# Substitutions in a nanobody against a DUF2188 protein

Target, a DUF2188 domain-containing protein from Amycolatopsis (possibly one domain of it): MAEGDVHTYYEDGLWKNRVEGGRRASNTSPRRVDAVLAGRQIARKRRVGHFVHTPEGEVETERDFRPRRTER

Starting nanobody: QVQLVESGGGLVQAGDSLTLSCAASGRTFSIKILGWFRQHPGKEREFVASIFVGIGLKYYADSVKGRFTISRDDVKNMVYLQMNSLKPEDTAVYYCAAAVRHGGSLRPENYDYWGQGTQVTVSS

Predicted complex (target, then binder):
Amino acid sequence: MAEGDVHTYYEDGLWKNRVEGGRRASNTSPRRVDAVLAGRQIARKRRVGHFVHTPEGEVETERDFRPRRTER
Amino acid sequence: QVQLVESGGGLVQAGDSLTLSCAASGRTFSIKILGWFRQHPGKEREFVASIFVGIGLKYYADSVKGRFTISRDDVKNMVYLQMNSLKPEDTAVYYCAAAVRHGGSLRPENYDYWGQGTQVTVSS
Repeated sequence: MAEGDVHTYYEDGLWKNRVEGGRRASNTSPRRVDAVLAGRQIARKRRVGHFVHTPEGEVETERDFRPRRTER
Repeated sequence: QVQLVESGGGLVQAGDSLTLSCAASGRTFSIKILGWFRQHPGKEREFVASIFVGIGLKYYADSVKGRFTISRDDVKNMVYLQMNSLKPEDTAVYYCAAAVRHGGSLRPENYDYWGQGTQVTVSS
């Protein structure tokens, strides 16, 4: 059973975290750095990837906490 | 393997609306990002819109913001591009694309599967 990856993104003036498959943001912050740190902790606990979006849609892997068998 | 088939293109007049559809089949559970790109004659494919499947987040090129809407029907494995207030500059071949890994959604090279394209022509 694969856990969903965590995304940190900008929407409606706030930085938000959402887990894939979830309906709502897990948390929000007006500051990017705080949202990124929160998203990283969620991804670490869930052992999944963490992806940070720019407001324009560029994406990078912040950290990948997935077990070795998962390529990314 | 994922297969994508676009439909809904055609000839319309400036100011008209048009909806493009993209039917996905095969291993659709693996799709992370669905996108629409377009290609003007002699130009490279350019980004139009994208949707991240697992979180529903959407991105749009500046040139189409407010006029185009991407949407998805999970049950039917369909992705749509609603195009309103069409301009002659929107004339292009439109491609549906799917990525099976996360990455930037704006770049064609991040997409693993592509449809054959559907022509949209907007006359003045």

The nanobody's CDR2 loop lies against target strand residues His7, Tyr9, Arg18 and His53. CDR3 reaches target Asp5, Glu20 and Phe51 and follows the loop from Glu56 to Glu58. Numbering is sequential along each chain, with no antibody scheme.

All structures here are models, and every verdict on binding is a prediction drawn from them, not a measurement. Each round changes the nanobody and compares it with the baseline, the best design so far. Substitutions carry forward only when their round ranks better.

## Round 1: G103R + N110Y

In CDR3, Gly103 grazes target Val59, and Asn110 has no steady partner. The pair ranks better and becomes the baseline. Arg103 still only grazes Val59, while Tyr110 packs against and hydrogen-bonds to target Glu58. Tyrosine's longer reach may help, but neither substitution is tested alone.

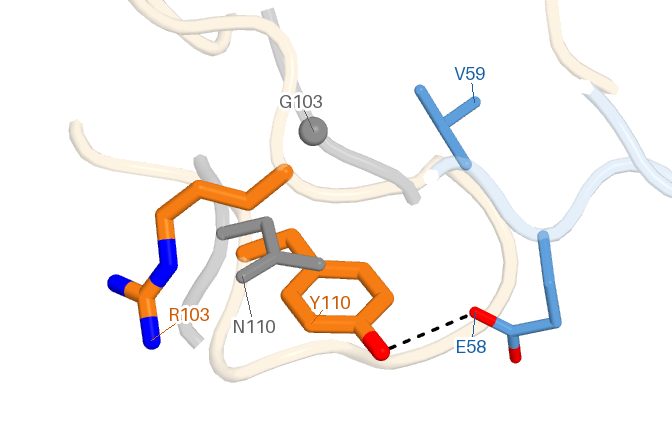
G103R + N110Y near Glu58 and Val59, with old side chains gray, new ones orange and target residues blue. Only one of the repeated predictions is pictured each time, with dashes for its possible hydrogen bonds; the discussion ignores those that don't recur across predictions.

## Round 2: Y59H + G104F

Tyr59 in CDR2 hydrogen-bonds to target His53 and packs against His53, Glu56 and Gly57; Gly104 skims target residues 57–59. This design ranks far worse. His59 loses His53, and Phe104 meets Glu58 while Ser105, Leu106 and Tyr110 lose contacts with that target loop. The added bulk may displace CDR3.

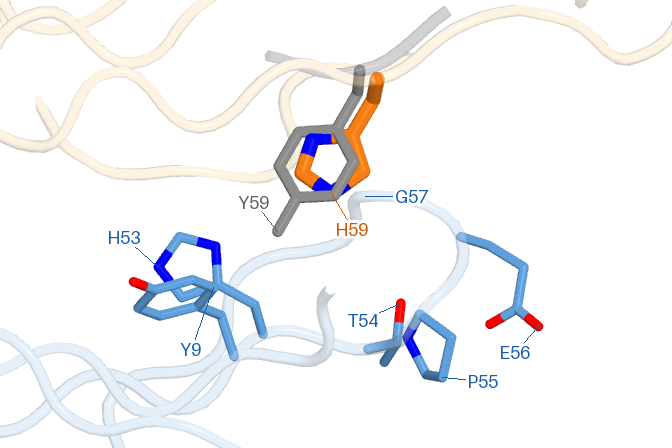
Y59H beside target His53, Glu56 and Gly57.

## Round 3: F52W + H102N

Phe52 in CDR2 rests on target His53 and Val59. His102 in CDR3 contacts target His7 and Phe51 and hydrogen-bonds to Glu20. Together the substitutions are predicted to stabilize the complex, and both are kept.

The larger Trp52 ring also covers His7. Asn102 hydrogen-bonds to both Asp5 and Glu20, and nanobody Lys32 gains a salt bridge to Glu20. These gains apparently outweigh contacts lost by Ser105 and Leu106.

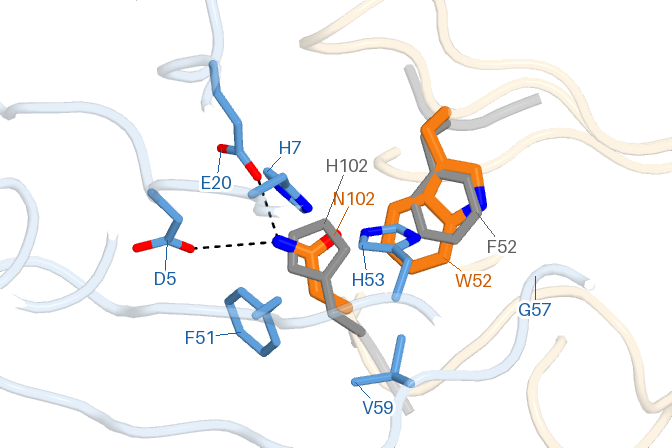
F52W + H102N among target Asp5, His7, Glu20, Phe51 and His53.

## Round 4: G104L

Gly104 barely meets target Val59. Leucine here is predicted to destabilize the complex severely, although it packs against Glu58 and Val59. The contacts do not explain this; the loop may need a backbone shape that glycine adopts most easily.

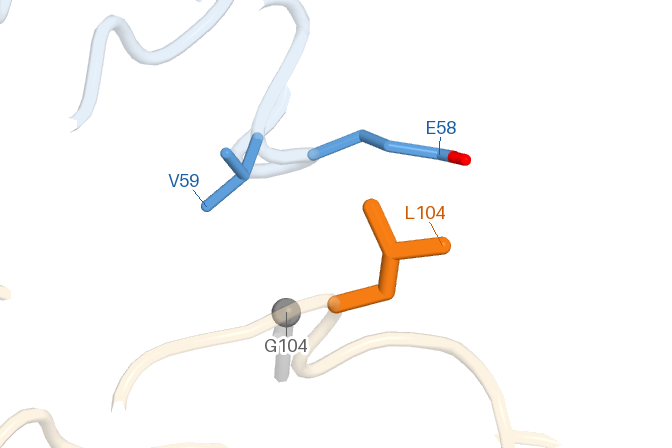
G104L beside target Glu58 and Val59.

## Round 5: Y59F + N102I

Tyr59 hydrogen-bonds to target His53, and Asn102 to Asp5 and Glu20. The result ranks far below the baseline. Neither new side chain can make those bonds, though Ile102 packs on target Met1 and Phe51. The Lys32 salt bridge and the backbone bond from Gly54 to target Gly21 also disappear. Lost polar pairing is the likely cost.

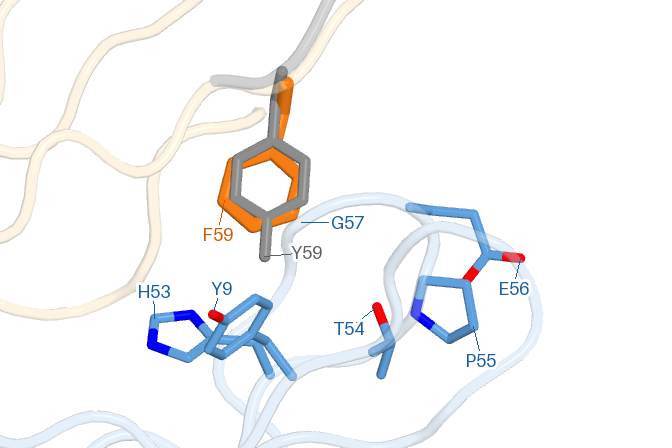
Y59F near target His53, Glu56 and Gly57.

## Round 6: L57N + N102H

Leu57 in CDR2 lies on target Tyr9 and His53, while Asn102 bonds to Asp5 and Glu20. The combination ranks worse. Asn57 keeps Tyr9 and hydrogen-bonds to His53. His102 regains His7 but lacks the Asp5 bond, and the Lys32 salt bridge breaks. Either substitution could be responsible.

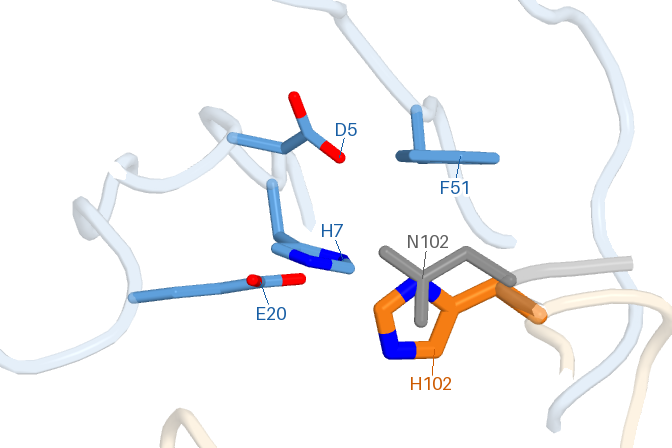
N102H near target Asp5, His7, Glu20 and Phe51.

## Round 7: N102Y + S105N

Asn102 pairs with target Asp5 and Glu20; Ser105 just brushes target Gly57. A large destabilization is predicted. Tyr102 keeps a bond to Glu20, and Asn105 gains hydrogen bonds along target residues 56–58, but the Asp5 bond, the Lys32 salt bridge and some leucine packing go. New hydrogen bonds need not repay what a rearrangement costs.

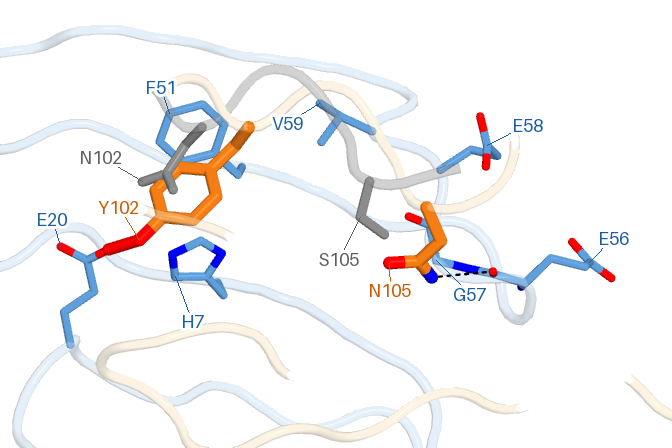
N102Y + S105N with target Glu20, Phe51 and Glu56 to Val59.

## Round 8: K32G

Lys32 in CDR1 forms the salt bridge with target Glu20. With glycine, the design ranks worse. Gly32 only grazes target Met1, and Asn102 loses its Asp5 bond. This lone substitution suggests that positive charge suits the acidic patch, though glycine may also loosen CDR1.

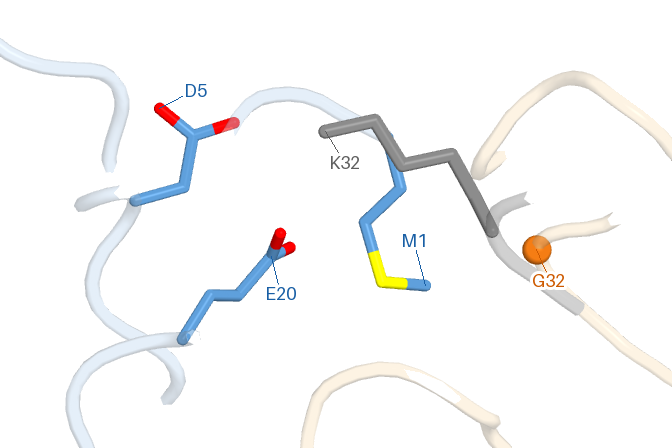
K32G near target Met1, Asp5 and Glu20.

## Round 9: G104S + L106E

Gly104 skims target Val59, and Leu106 packs against target Gly57 and Glu58. The pair ranks much worse. Ser104 hydrogen-bonds to Glu58, but Glu106 hardly touches Glu56 or Glu58. Repulsion between acids is plausible, as is a penalty for losing glycine.

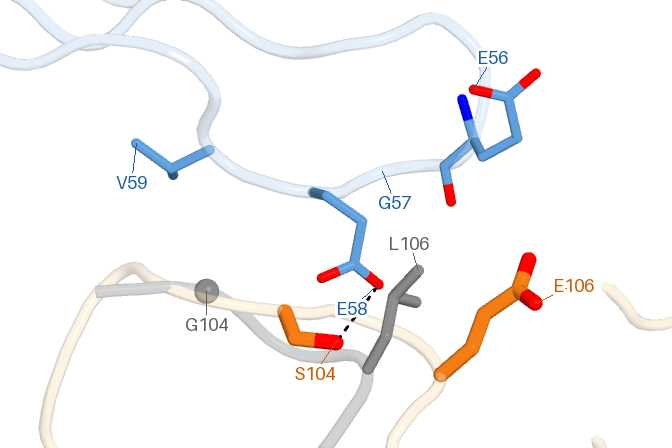
G104S + L106E along target Glu56 to Val59.

## Round 10: W52H + N102M

Trp52 covers target His7, His53 and Val59; Asn102 bonds to Asp5 and Glu20. These changes are predicted to destabilize the complex greatly. His52 retains only His53. Met102 packs on His7, Phe51 and Val59, but the acids lose their bonds to this position and to Lys32. Nonpolar packing seems a poor replacement.

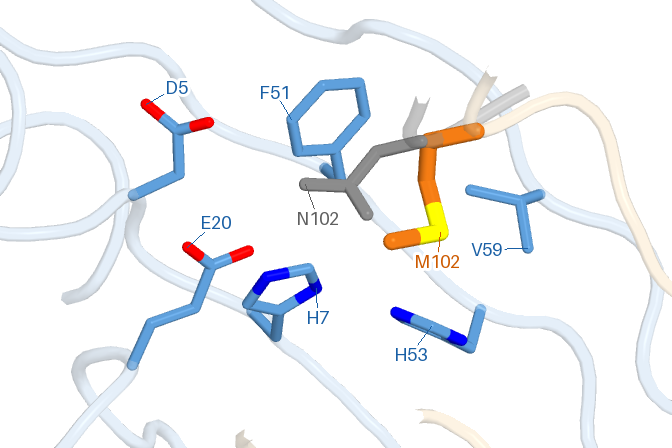
N102M among target Asp5, His7, Glu20, Phe51 and Val59.

## Round 11: I55S + L57F

Ile55 in CDR2 packs against target His7, Arg18 and Glu20, and Leu57 against Tyr9 and His53. The design falls far in the ranking. Ser55 keeps only a backbone bond to Arg18. Phe57 spreads onto His7 and Arg18, apparently without compensating, and the Lys32 salt bridge is lost.

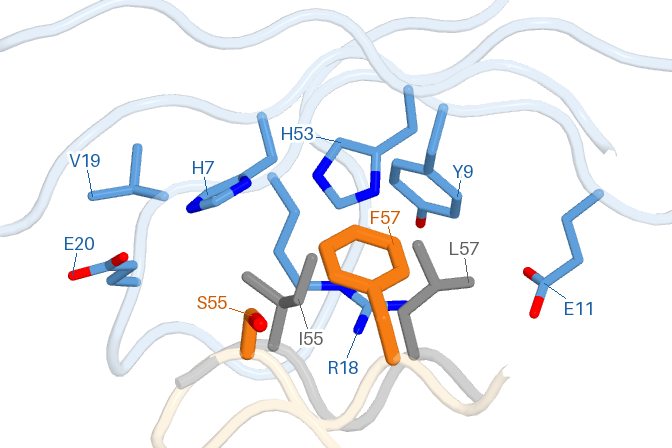
I55S + L57F over target His7, Tyr9, Arg18, Glu20 and His53.

## Round 12: W52T

Trp52 spans target His7, His53 and Val59. Threonine ranks worse. It makes no steady contact, and Lys32, Gly54 and Tyr59 lose their polar links to the target. The large ring probably both fills space and positions its neighbors.

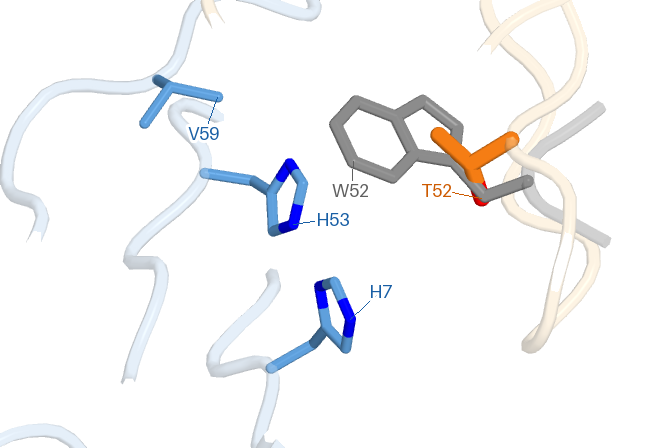
W52T near target His7, His53 and Val59.

## Round 13: L57Y + G104D

Leu57 contacts target Tyr9 and His53, while Gly104 barely reaches Val59. The predicted complex is much less stable. Tyr57 trades His53 for Glu11 and a hydrogen bond to the Tyr10 backbone. Asp104 puts negative charge against target Glu58. Round 4 makes losing glycine a suspect, so tyrosine's own effect is unclear.

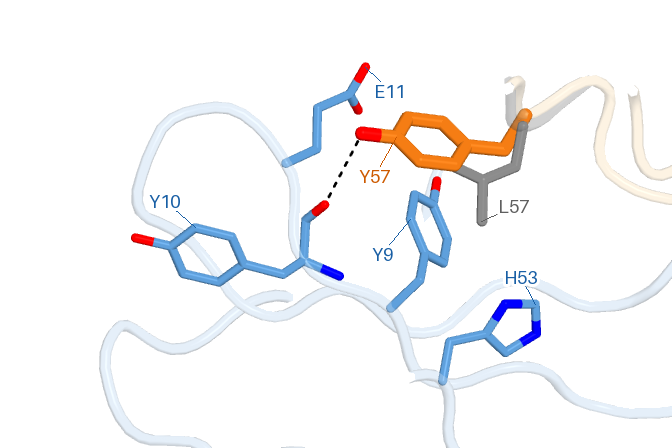
L57Y near target Tyr9, Tyr10, Glu11 and His53.

## Round 14: Y110F

In the current baseline, Tyr110 only grazes target Glu58. Phenylalanine ranks about the same and is not kept. It has no steady contact, suggesting that the hydroxyl contributes little in this design.

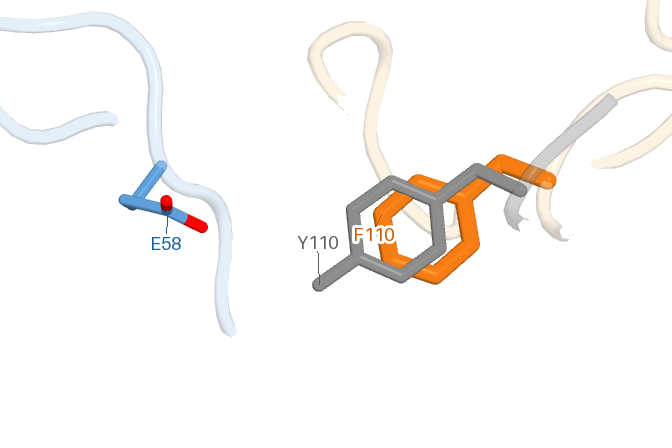
Y110F near target Glu58.

## Round 15: I55V

Ile55 rests on target His7, Arg18 and Glu20. Shortening it to valine is predicted to destabilize the complex. Val55 keeps the same partners, but Leu57 loses target His53 and Asn102 loses Asp5. Isoleucine's extra carbon may give a snugger fit.

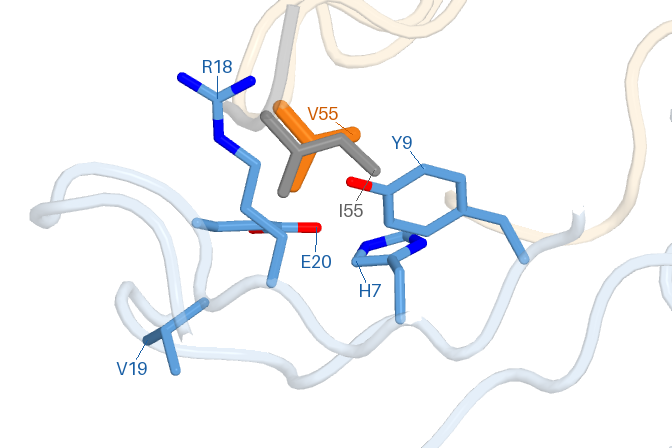
I55V against target His7, Arg18 and Glu20.

## Round 16: L57V

Leu57 packs against target Tyr9 and His53. Valine ranks better and joins the baseline. It touches only Tyr9, but Ile55 now reaches Tyr9 too, Tyr59 meets target Pro55, and Ser105 regains a backbone bond to target Gly57. The smaller side chain may let its neighbors settle closer, although Asn102 loses its Asp5 bond.

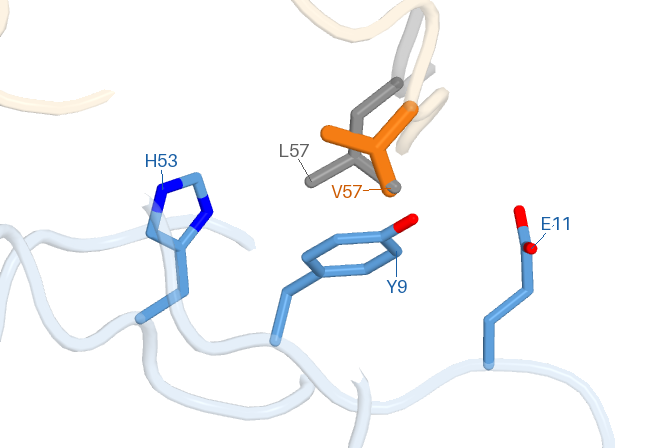
L57V beside target Tyr9, Glu11 and His53.

## Round 17: I55A

Ile55 now contacts target His7, Tyr9, Arg18 and Glu20. The alanine variant ranks worse. It retains only His7 packing and the backbone bond to Arg18, so the lost nonpolar surface probably matters.

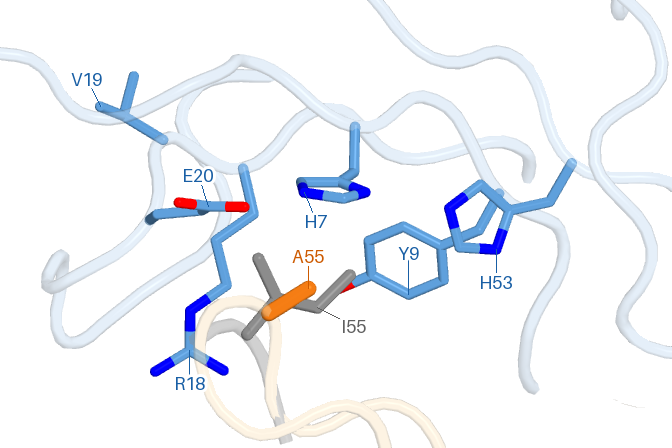
I55A near target His7, Tyr9, Arg18 and Glu20.

## Round 18: N102Y + R107I

Asn102 bonds to target Glu20 and packs on Phe51; Arg107 barely touches Glu58. The pair is predicted to destabilize the complex. Tyr102 keeps those contacts and adds His7, while Ile107 remains marginal. Ile55 loses target Tyr9 and Tyr110 loses a hydrogen bond to Glu58. Crowding at 102 or less positive charge near Glu58 could contribute.

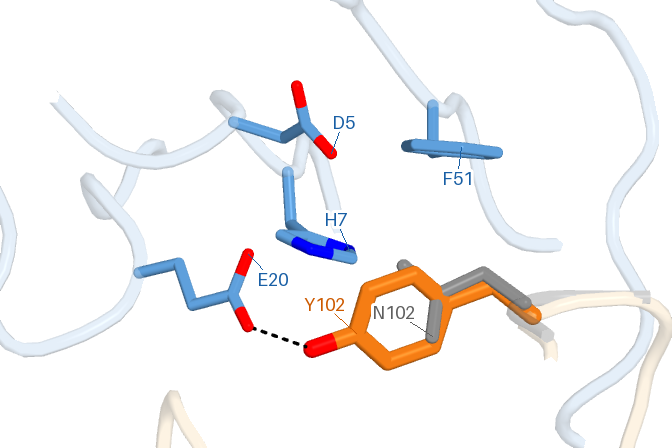
N102Y near target Asp5, His7, Glu20 and Phe51.

## Round 19: R103V + L106Y

Arg103 grazes target Val59; Leu106 packs on Glu58 and bonds to it through the backbone. This design ranks below the baseline. Val103 stays peripheral, while Tyr106 keeps Glu58 and adds packing and a hydrogen bond at Glu56. The contacts leave the decline unexplained, though arginine's charge may suit this acidic surface.

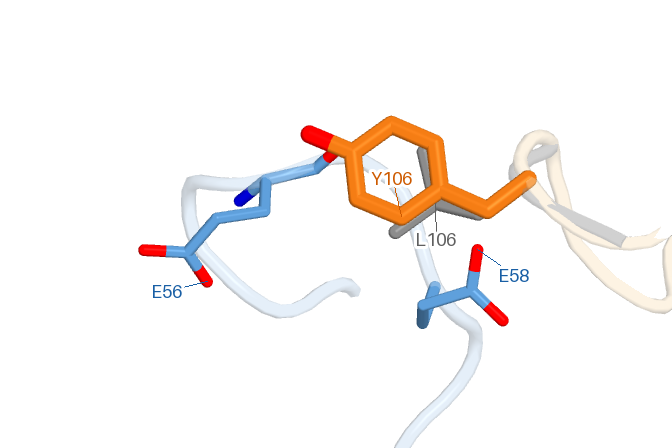
L106Y beside target Glu56 and Glu58.

## The resulting design

The best design comes from round 16 and carries F52W + L57V + H102N + G103R + N110Y. It ranks far better than the start, and its interface is predicted with confidence.

Final nanobody: QVQLVESGGGLVQAGDSLTLSCAASGRTFSIKILGWFRQHPGKEREFVASIWVGIGVKYYADSVKGRFTISRDDVKNMVYLQMNSLKPEDTAVYYCAAAVRNRGSLRPEYYDYWGQGTQVTVSS

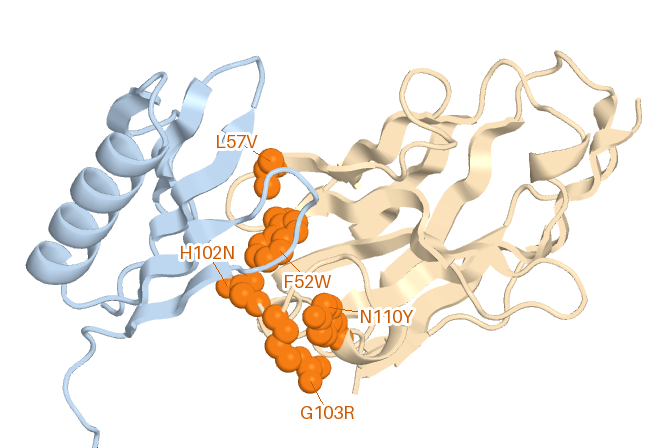
The whole final complex, with the target pale blue, the nanobody pale orange and side chains that differ from the start as orange spheres.

## What this target wants from a binder

In CDR2, the predictions favor carefully sized nonpolar side chains: a large aromatic at 52 over target His7, His53 and Val59, isoleucine at 55 against His7, Tyr9, Arg18 and Glu20, and compact valine at 57 on Tyr9. Tyr59 supplies a hydrogen bond to target His53, though its replacements are only tested in pairs.

At target Glu20, they favor positive Lys32 and small, polar Asn102, the latter also never tested alone. Along target Gly57 and Glu58, nanobody Ser105 and Leu106 provide backbone bonds and packing, with glycine preferred at 104 despite its minimal contact. Position 110 tolerates either tyrosine or phenylalanine.

The predictions argue against replacing Gly104, shrinking 52 or 55, or removing Lys32. More tentatively, they disfavor bulky or nonpolar residues at 102 and acids facing target Glu56 and Glu58.